# Fitting an antibody to a DUF7344 domain-containing protein

How does an antibody meet a surface where acids and bases lie side by side? At this site on a DUF7344 domain-containing protein, helices, strands and loops bring both together, so a side chain approaching an opposite charge may also approach its own kind.

Target: MAKSTEAVTNTFSILADSVRRYVLYYLDEQETPVSLDRLATRVAAWHTDSTPDAVDDATLAEIRTALHHVHLPKLTEAGYITWNADTHTIRRGPNFDENAPLLRLMADHEDELAAGCL

Starting antibody Fv: VH: EVQLVESGGGLVKPGGSLRLSCAASGFTFDEYDMHWVRQTPEKRLEWVATIRPSGLKTYFPDSVKGRFTISRDNAKNSLYLQMNSLRAEDTAVYYCAREYHSESDGNSNAMDVWGQGTTVTVSS VL: DIVMTQTPLSLSVTPGQPASISCKSSQRYVSRFGDTNLNWYLQKPGQSPQLLIYYDSKRASGVPDRFSGSGSGTDFTLKISRVEAEDVGVYYCMQKQPFLKTFGGGTKVEIK

Numbering runs sequentially along each chain, and binder residues are marked VH or VL. None of these binders has been made or assayed; all structures and outcomes are computed.

## VH E to T at position 99; VL R to Q at position 32

Problem: What happens when CDR-H3 and CDR-L1 each give up a charge?

Solution: The pair is expected to help greatly, and becomes the best design so far. VH E99 sits against another acid, target E31, whereas threonine hydrogen-bonds to it, plausibly relieving repulsion. VL Q32 loses arginine's salt bridges to target E29 and D111. Neither replacement's share is isolated.

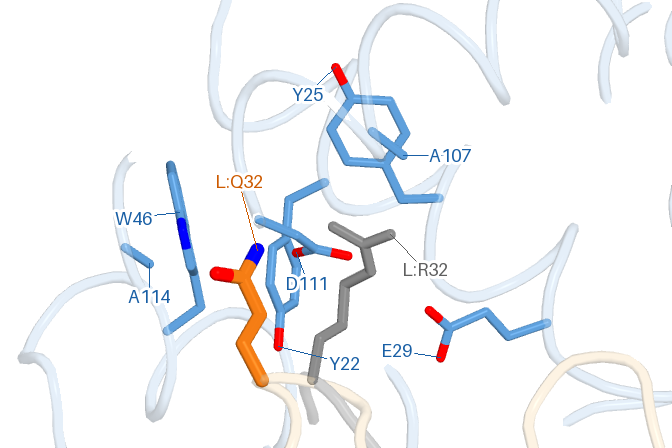
VL R to Q at position 32 near target E29 and D111, with the old side chain gray, the new orange and target residues blue. Throughout, dashed lines are the polar contacts of just the one model drawn; the text follows the consensus of the predictions, so the two can differ.

## VH K to V at position 57, S to A at position 108; VL Q to R at position 32

Problem: What if that arginine returns, alongside small nonpolar residues in CDR-H2 and CDR-H3?

Solution: This is expected to help, and all three replacements carry forward. VL R32 again bridges target E29 and D111, a likely but unisolated contribution. VH V57 keeps lysine's packing against target D97 but not A100, while VH position 108 makes no lasting contact either way.

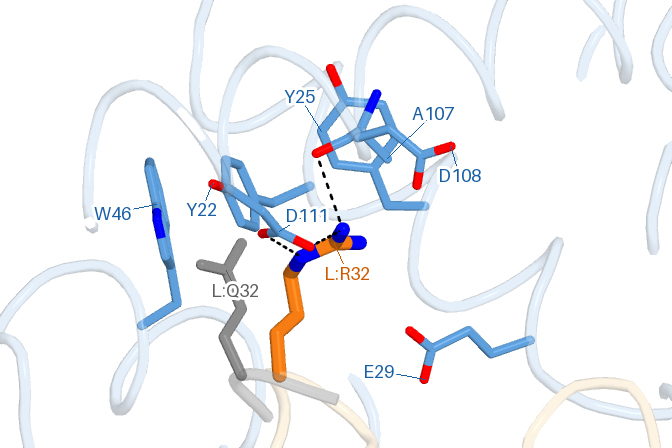
VL Q to R at position 32 near target Y22, E29 and D111.

## VL F to R at position 33

Problem: How does a second arginine fare next door in CDR-L1?

Solution: It is expected to hurt badly, so phenylalanine stays. The ring lies against target Y22, Y25, Y26, E29 and R42, a patch that probably prefers an aromatic face to a charge. The mutant cannot be placed reliably, leaving its contacts unknown.

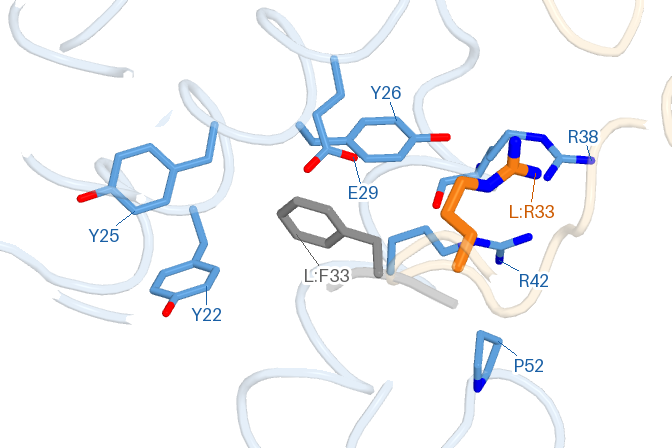
VL F to R at position 33, overlaid on the earlier design's pose, near target Y22, Y25, Y26 and R42.

## VH D to Y at position 33, N to S at position 109

Problem: What follows from a ring in CDR-H1 and a shorter side chain in CDR-H3?

Solution: Together they are expected to hurt, and are dropped. Tyrosine trades VH D33's salt bridge with target R92 for a hydrogen bond. Serine loses VH N109's hydrogen bonds to target Q30 and the E31 backbone. This mutant alone cannot apportion the cost.

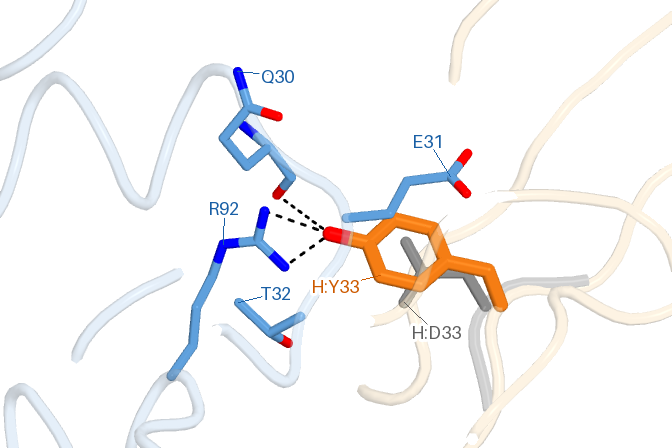
VH D to Y at position 33 near target E31 and R92.

## VH S to G at position 54, V to D at position 57; VL F to L at position 99

Problem: Suppose CDR-H2 loses a hydroxyl and gains an acid while CDR-L3 loses a ring?

Solution: The combination is expected to hurt severely and is discarded. VH G54 loses serine's hydrogen bond to target D97. Unlike valine, VH D57 bridges target R92 and R104, but it also confronts the acids D28 and D97. VL L99 gives up phenylalanine's packing against target D28 and R104. Any of these costs could contribute.

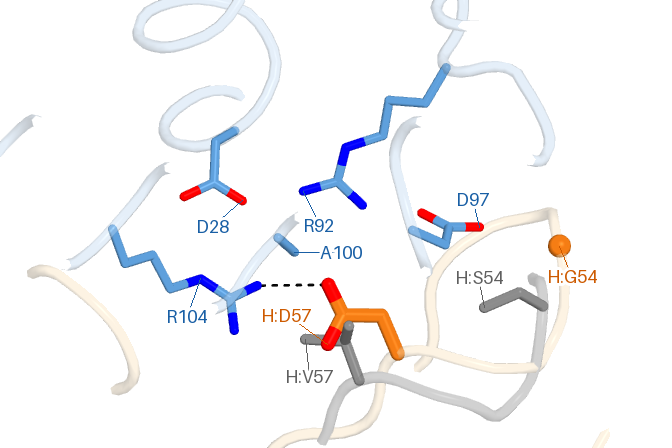
VH V to D at position 57 and S to G at position 54 near target D28, R92, D97 and R104.

## VH D to H at position 33

Problem: This CDR-H1 acid lies near both target E31 and R92, so how does histidine compare?

Solution: Histidine is expected to hurt, and aspartate remains. The like-charge pairing with target E31 disappears, but the salt bridge to R92 becomes a hydrogen bond. The bridge apparently outweighs the repulsion.

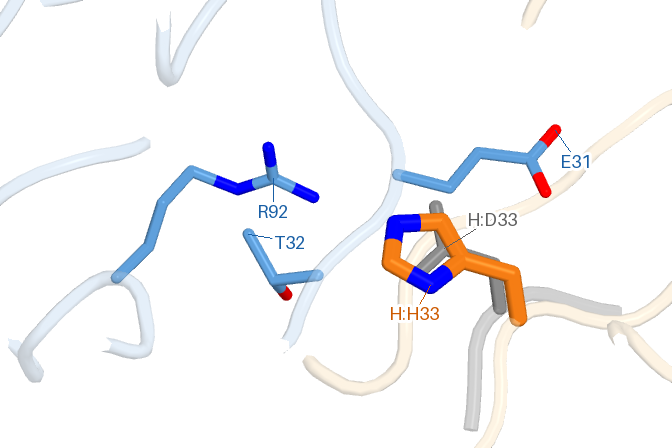
VH D to H at position 33 near target E31, T32 and R92.

## VH R to G at position 52

Problem: What comes of removing a CDR-H2 positive charge beside target R92?

Solution: Removal is expected to hurt greatly, so arginine is retained. VH R52 bridges target D28 and D97 and hydrogen-bonds to the D28 backbone, whereas glycine holds no stable contact. Linking two acids seems well worth one like-charged neighbor.

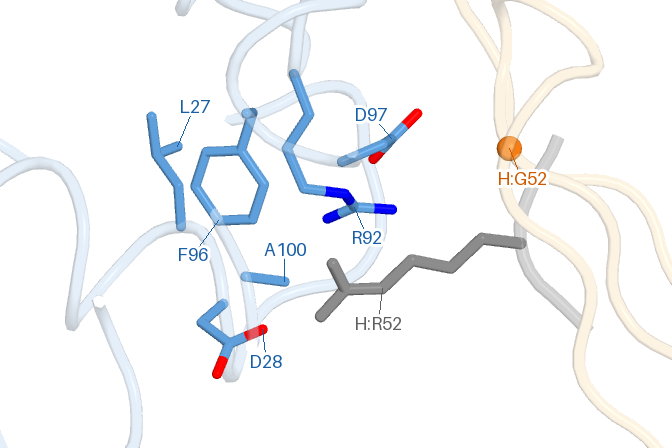
VH R to G at position 52 near target D28, R92 and D97.

## VH D to Y at position 33

Problem: How does the CDR-H1 tyrosine behave on its own?

Solution: Alone, it is expected to hurt badly and is not kept. It rests against target E31, T32 and R92 but, like histidine, offers R92 a hydrogen bond instead of a salt bridge. Charge again seems to matter more than bulk. The contacts do not explain the milder result with VH S109.

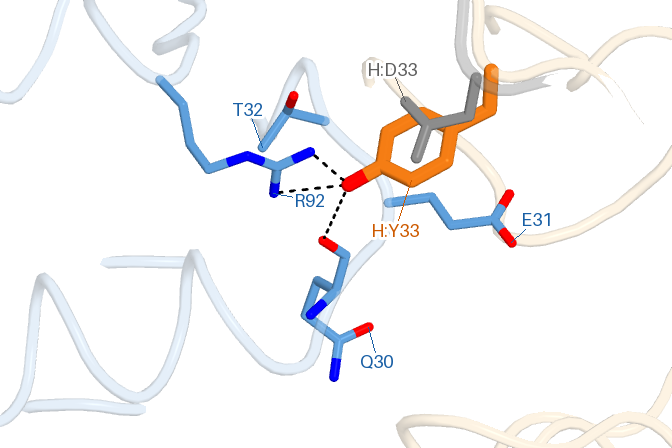
VH D to Y at position 33 near target E31, T32 and R92.

## VH G to L at position 106; VL P to L at position 98, F to Y at position 99

Problem: What do larger side chains bring to CDR-H3 and CDR-L3?

Solution: These are expected to hurt substantially, and none is adopted. VH L106 meets target P33, V34 and T89, where glycine hardly reaches. VL L98 keeps proline's contact with target E29, and VL Y99 exchanges packing against target D28 and R104 for a hydrogen bond to D28. Replacing glycine and proline may strain the loops, but no cause is isolated.

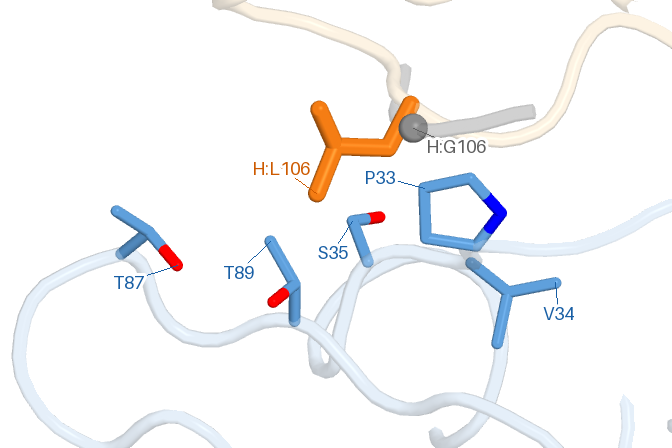
VH G to L at position 106 near target P33, V34 and T89.

## VH T to R at position 99; VL R to F at position 32, K to W at position 96

Problem: And if CDR-H3 gains a base while CDR-L1 and CDR-L3 trade bases for rings?

Solution: This mutant is expected to hurt severely and is set aside. The outgoing residues make polar contacts: VH T99 with target E31, VL R32 with target E29 and D111, and VL K96 with the target E29 backbone. Bulky substitutes may disrupt these, though no dependable bound structure emerges.

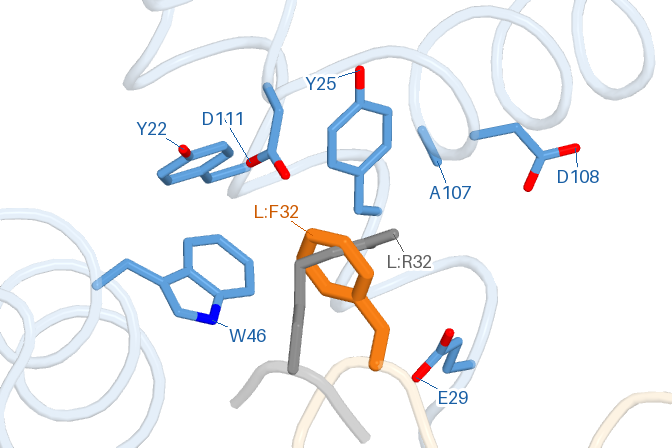
VL R to F at position 32 near target Y22, E29 and D111.

## VH G to S at position 106; VL Y to D at position 55

Problem: What about serine in CDR-H3 with an acid in CDR-L2?

Solution: Little change is expected, and the best design so far stands. VH S106 adds packing against target P33, V34 and T89, while VL D55 replaces tyrosine's packing against target R38 with a salt bridge. The effects may be small or may cancel.

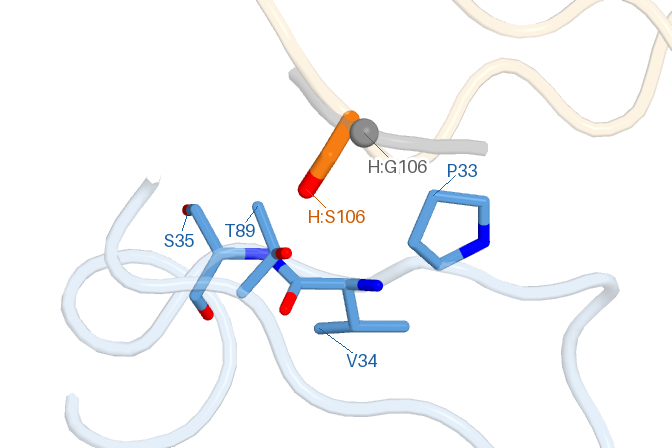
VH G to S at position 106 near target P33, V34 and T89.

## VL Y to R at position 55

Problem: How does the opposite charge fare at that CDR-L2 position?

Solution: It is expected to be roughly neutral, and tyrosine stays. Arginine also lies against target R38, despite their like charges, suggesting a tolerant position.

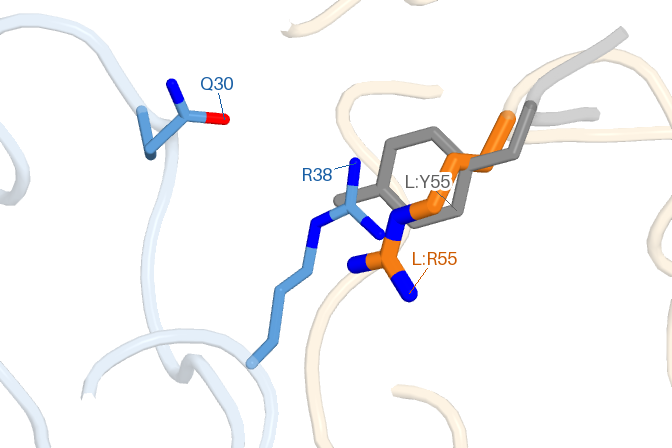
VL Y to R at position 55 near target Q30 and R38.

## VH P to D at position 53

Problem: What happens when a CDR-H2 proline becomes an acid?

Solution: The replacement is expected to help, giving a new best design so far. Proline only grazes target R92, whereas aspartate forms a salt bridge with R91. That may offset its closeness to target D97. CDR-H3 contacts also shift: VH N107 gains target S35 and R38, VH A108 gains target P33, and VH N109 loses its hydrogen bonds.

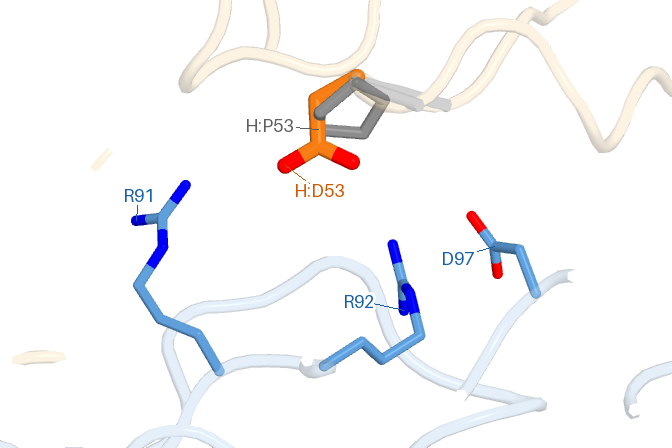
VH P to D at position 53 near target R91, R92 and D97.

## VH E to V at position 31, T to G at position 99; VL F to Y at position 99

Problem: How do valine in CDR-H1, glycine in CDR-H3 and tyrosine in CDR-L3 combine?

Solution: They are expected to hurt and are left behind. VH V31 preserves a backbone hydrogen bond to target R91. VL Y99 this time keeps the packing against target D28 and R104, adding a hydrogen bond to D28. VH G99 loses threonine's hydrogen bond to target E31, a plausible but unproven cause.

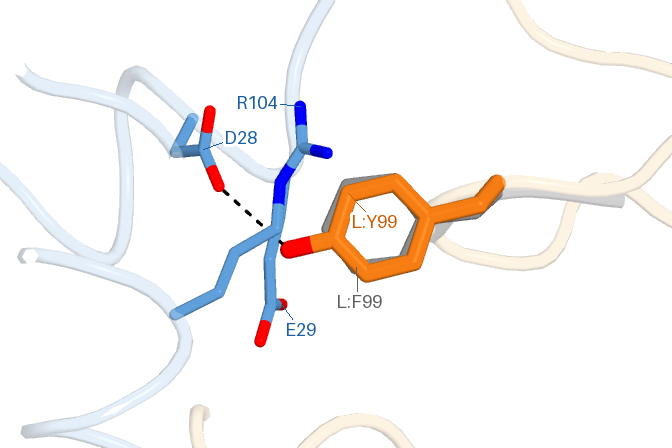
VL F to Y at position 99 near target D28, E29 and R104.

## VH H to K at position 35, R to K at position 52

Problem: What does lysine offer in both CDR-H1 and CDR-H2?

Solution: The pair is expected to hurt greatly and is rejected. VH K35 bridges target E31, which histidine scarcely contacts, but VH K52 loses arginine's bridges to target D28 and D97. Arginine's broad, forked tip may be needed to span them, although VH K35 could carry its own cost.

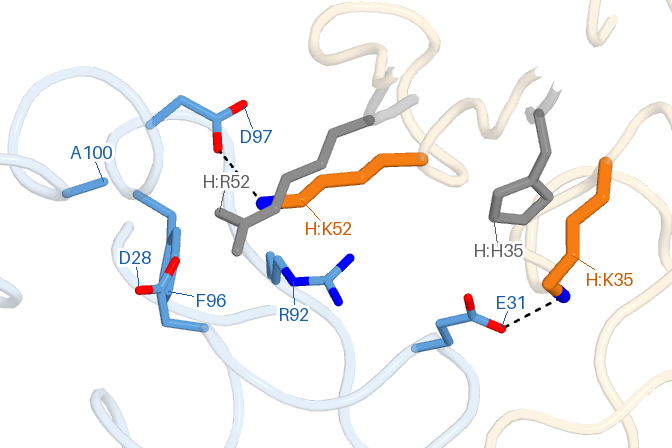
VH R to K at position 52 and H to K at position 35 near target D28, E31 and D97.

## VH H to I at position 101

Problem: How does a branched hydrocarbon compare with histidine in CDR-H3?

Solution: Isoleucine is expected to hurt badly, so histidine stays. Both rest against target P33, so the direct contact does not explain the result. VH N107 shifts from target S35 and R38 toward E31 and T32, hinting at a rearranged loop.

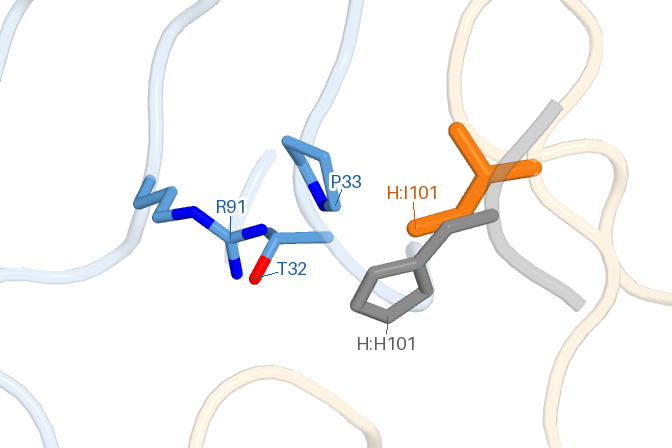
VH H to I at position 101 near target T32, P33 and R91.

## The overall best design and what this target wants

Overall best design: VH: EVQLVESGGGLVKPGGSLRLSCAASGFTFDEYDMHWVRQTPEKRLEWVATIRDSGLVTYFPDSVKGRFTISRDNAKNSLYLQMNSLRAEDTAVYYCARTYHSESDGNANAMDVWGQGTTVTVSS VL: DIVMTQTPLSLSVTPGQPASISCKSSQRYVSRFGDTNLNWYLQKPGQSPQLLIYYDSKRASGVPDRFSGSGSGTDFTLKISRVEAEDVGVYYCMQKQPFLKTFGGGTKVEIK

Predicted to bind far better than the start, it carries four VH replacements: P to D at position 53, K to V at position 57, E to T at position 99 and S to A at position 108. VL ends unchanged.

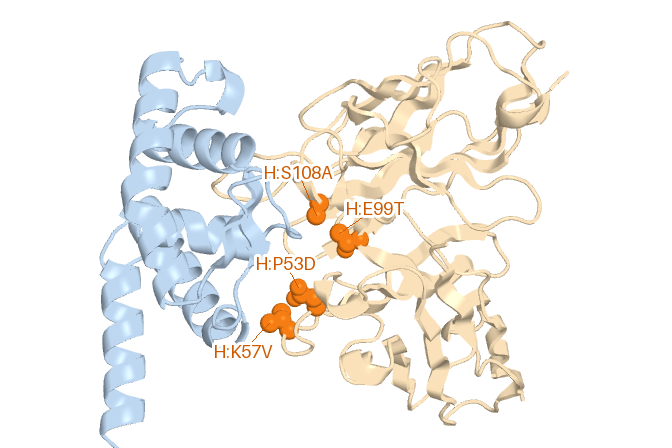
The final complex, target pale blue and binder pale orange, with side chains that differ from the start as orange spheres.

The predictions favor charges matched locally. Single replacements support arginine at VH 52 between target D28 and D97, and aspartates at VH 33 and 53 facing target R92 and R91. They also support phenylalanine at VL 33 against the target's tyrosine patch and, for less evident reasons, histidine at VH 101.

Combined replacements suggest, less firmly, a small neutral hydrogen-bonding residue at VH 99 beside target E31, arginine at VL 32 toward target D111, and phenylalanine at VL 99 against target D28 and R104. VL 55 appears permissive.

The predictions discourage trading the central salt bridges for bulk, putting arginine on the tyrosine patch, or assuming lysine can stand in for arginine. A new salt bridge is no guarantee here, since its predicted value depends on the neighbors and on what is given up.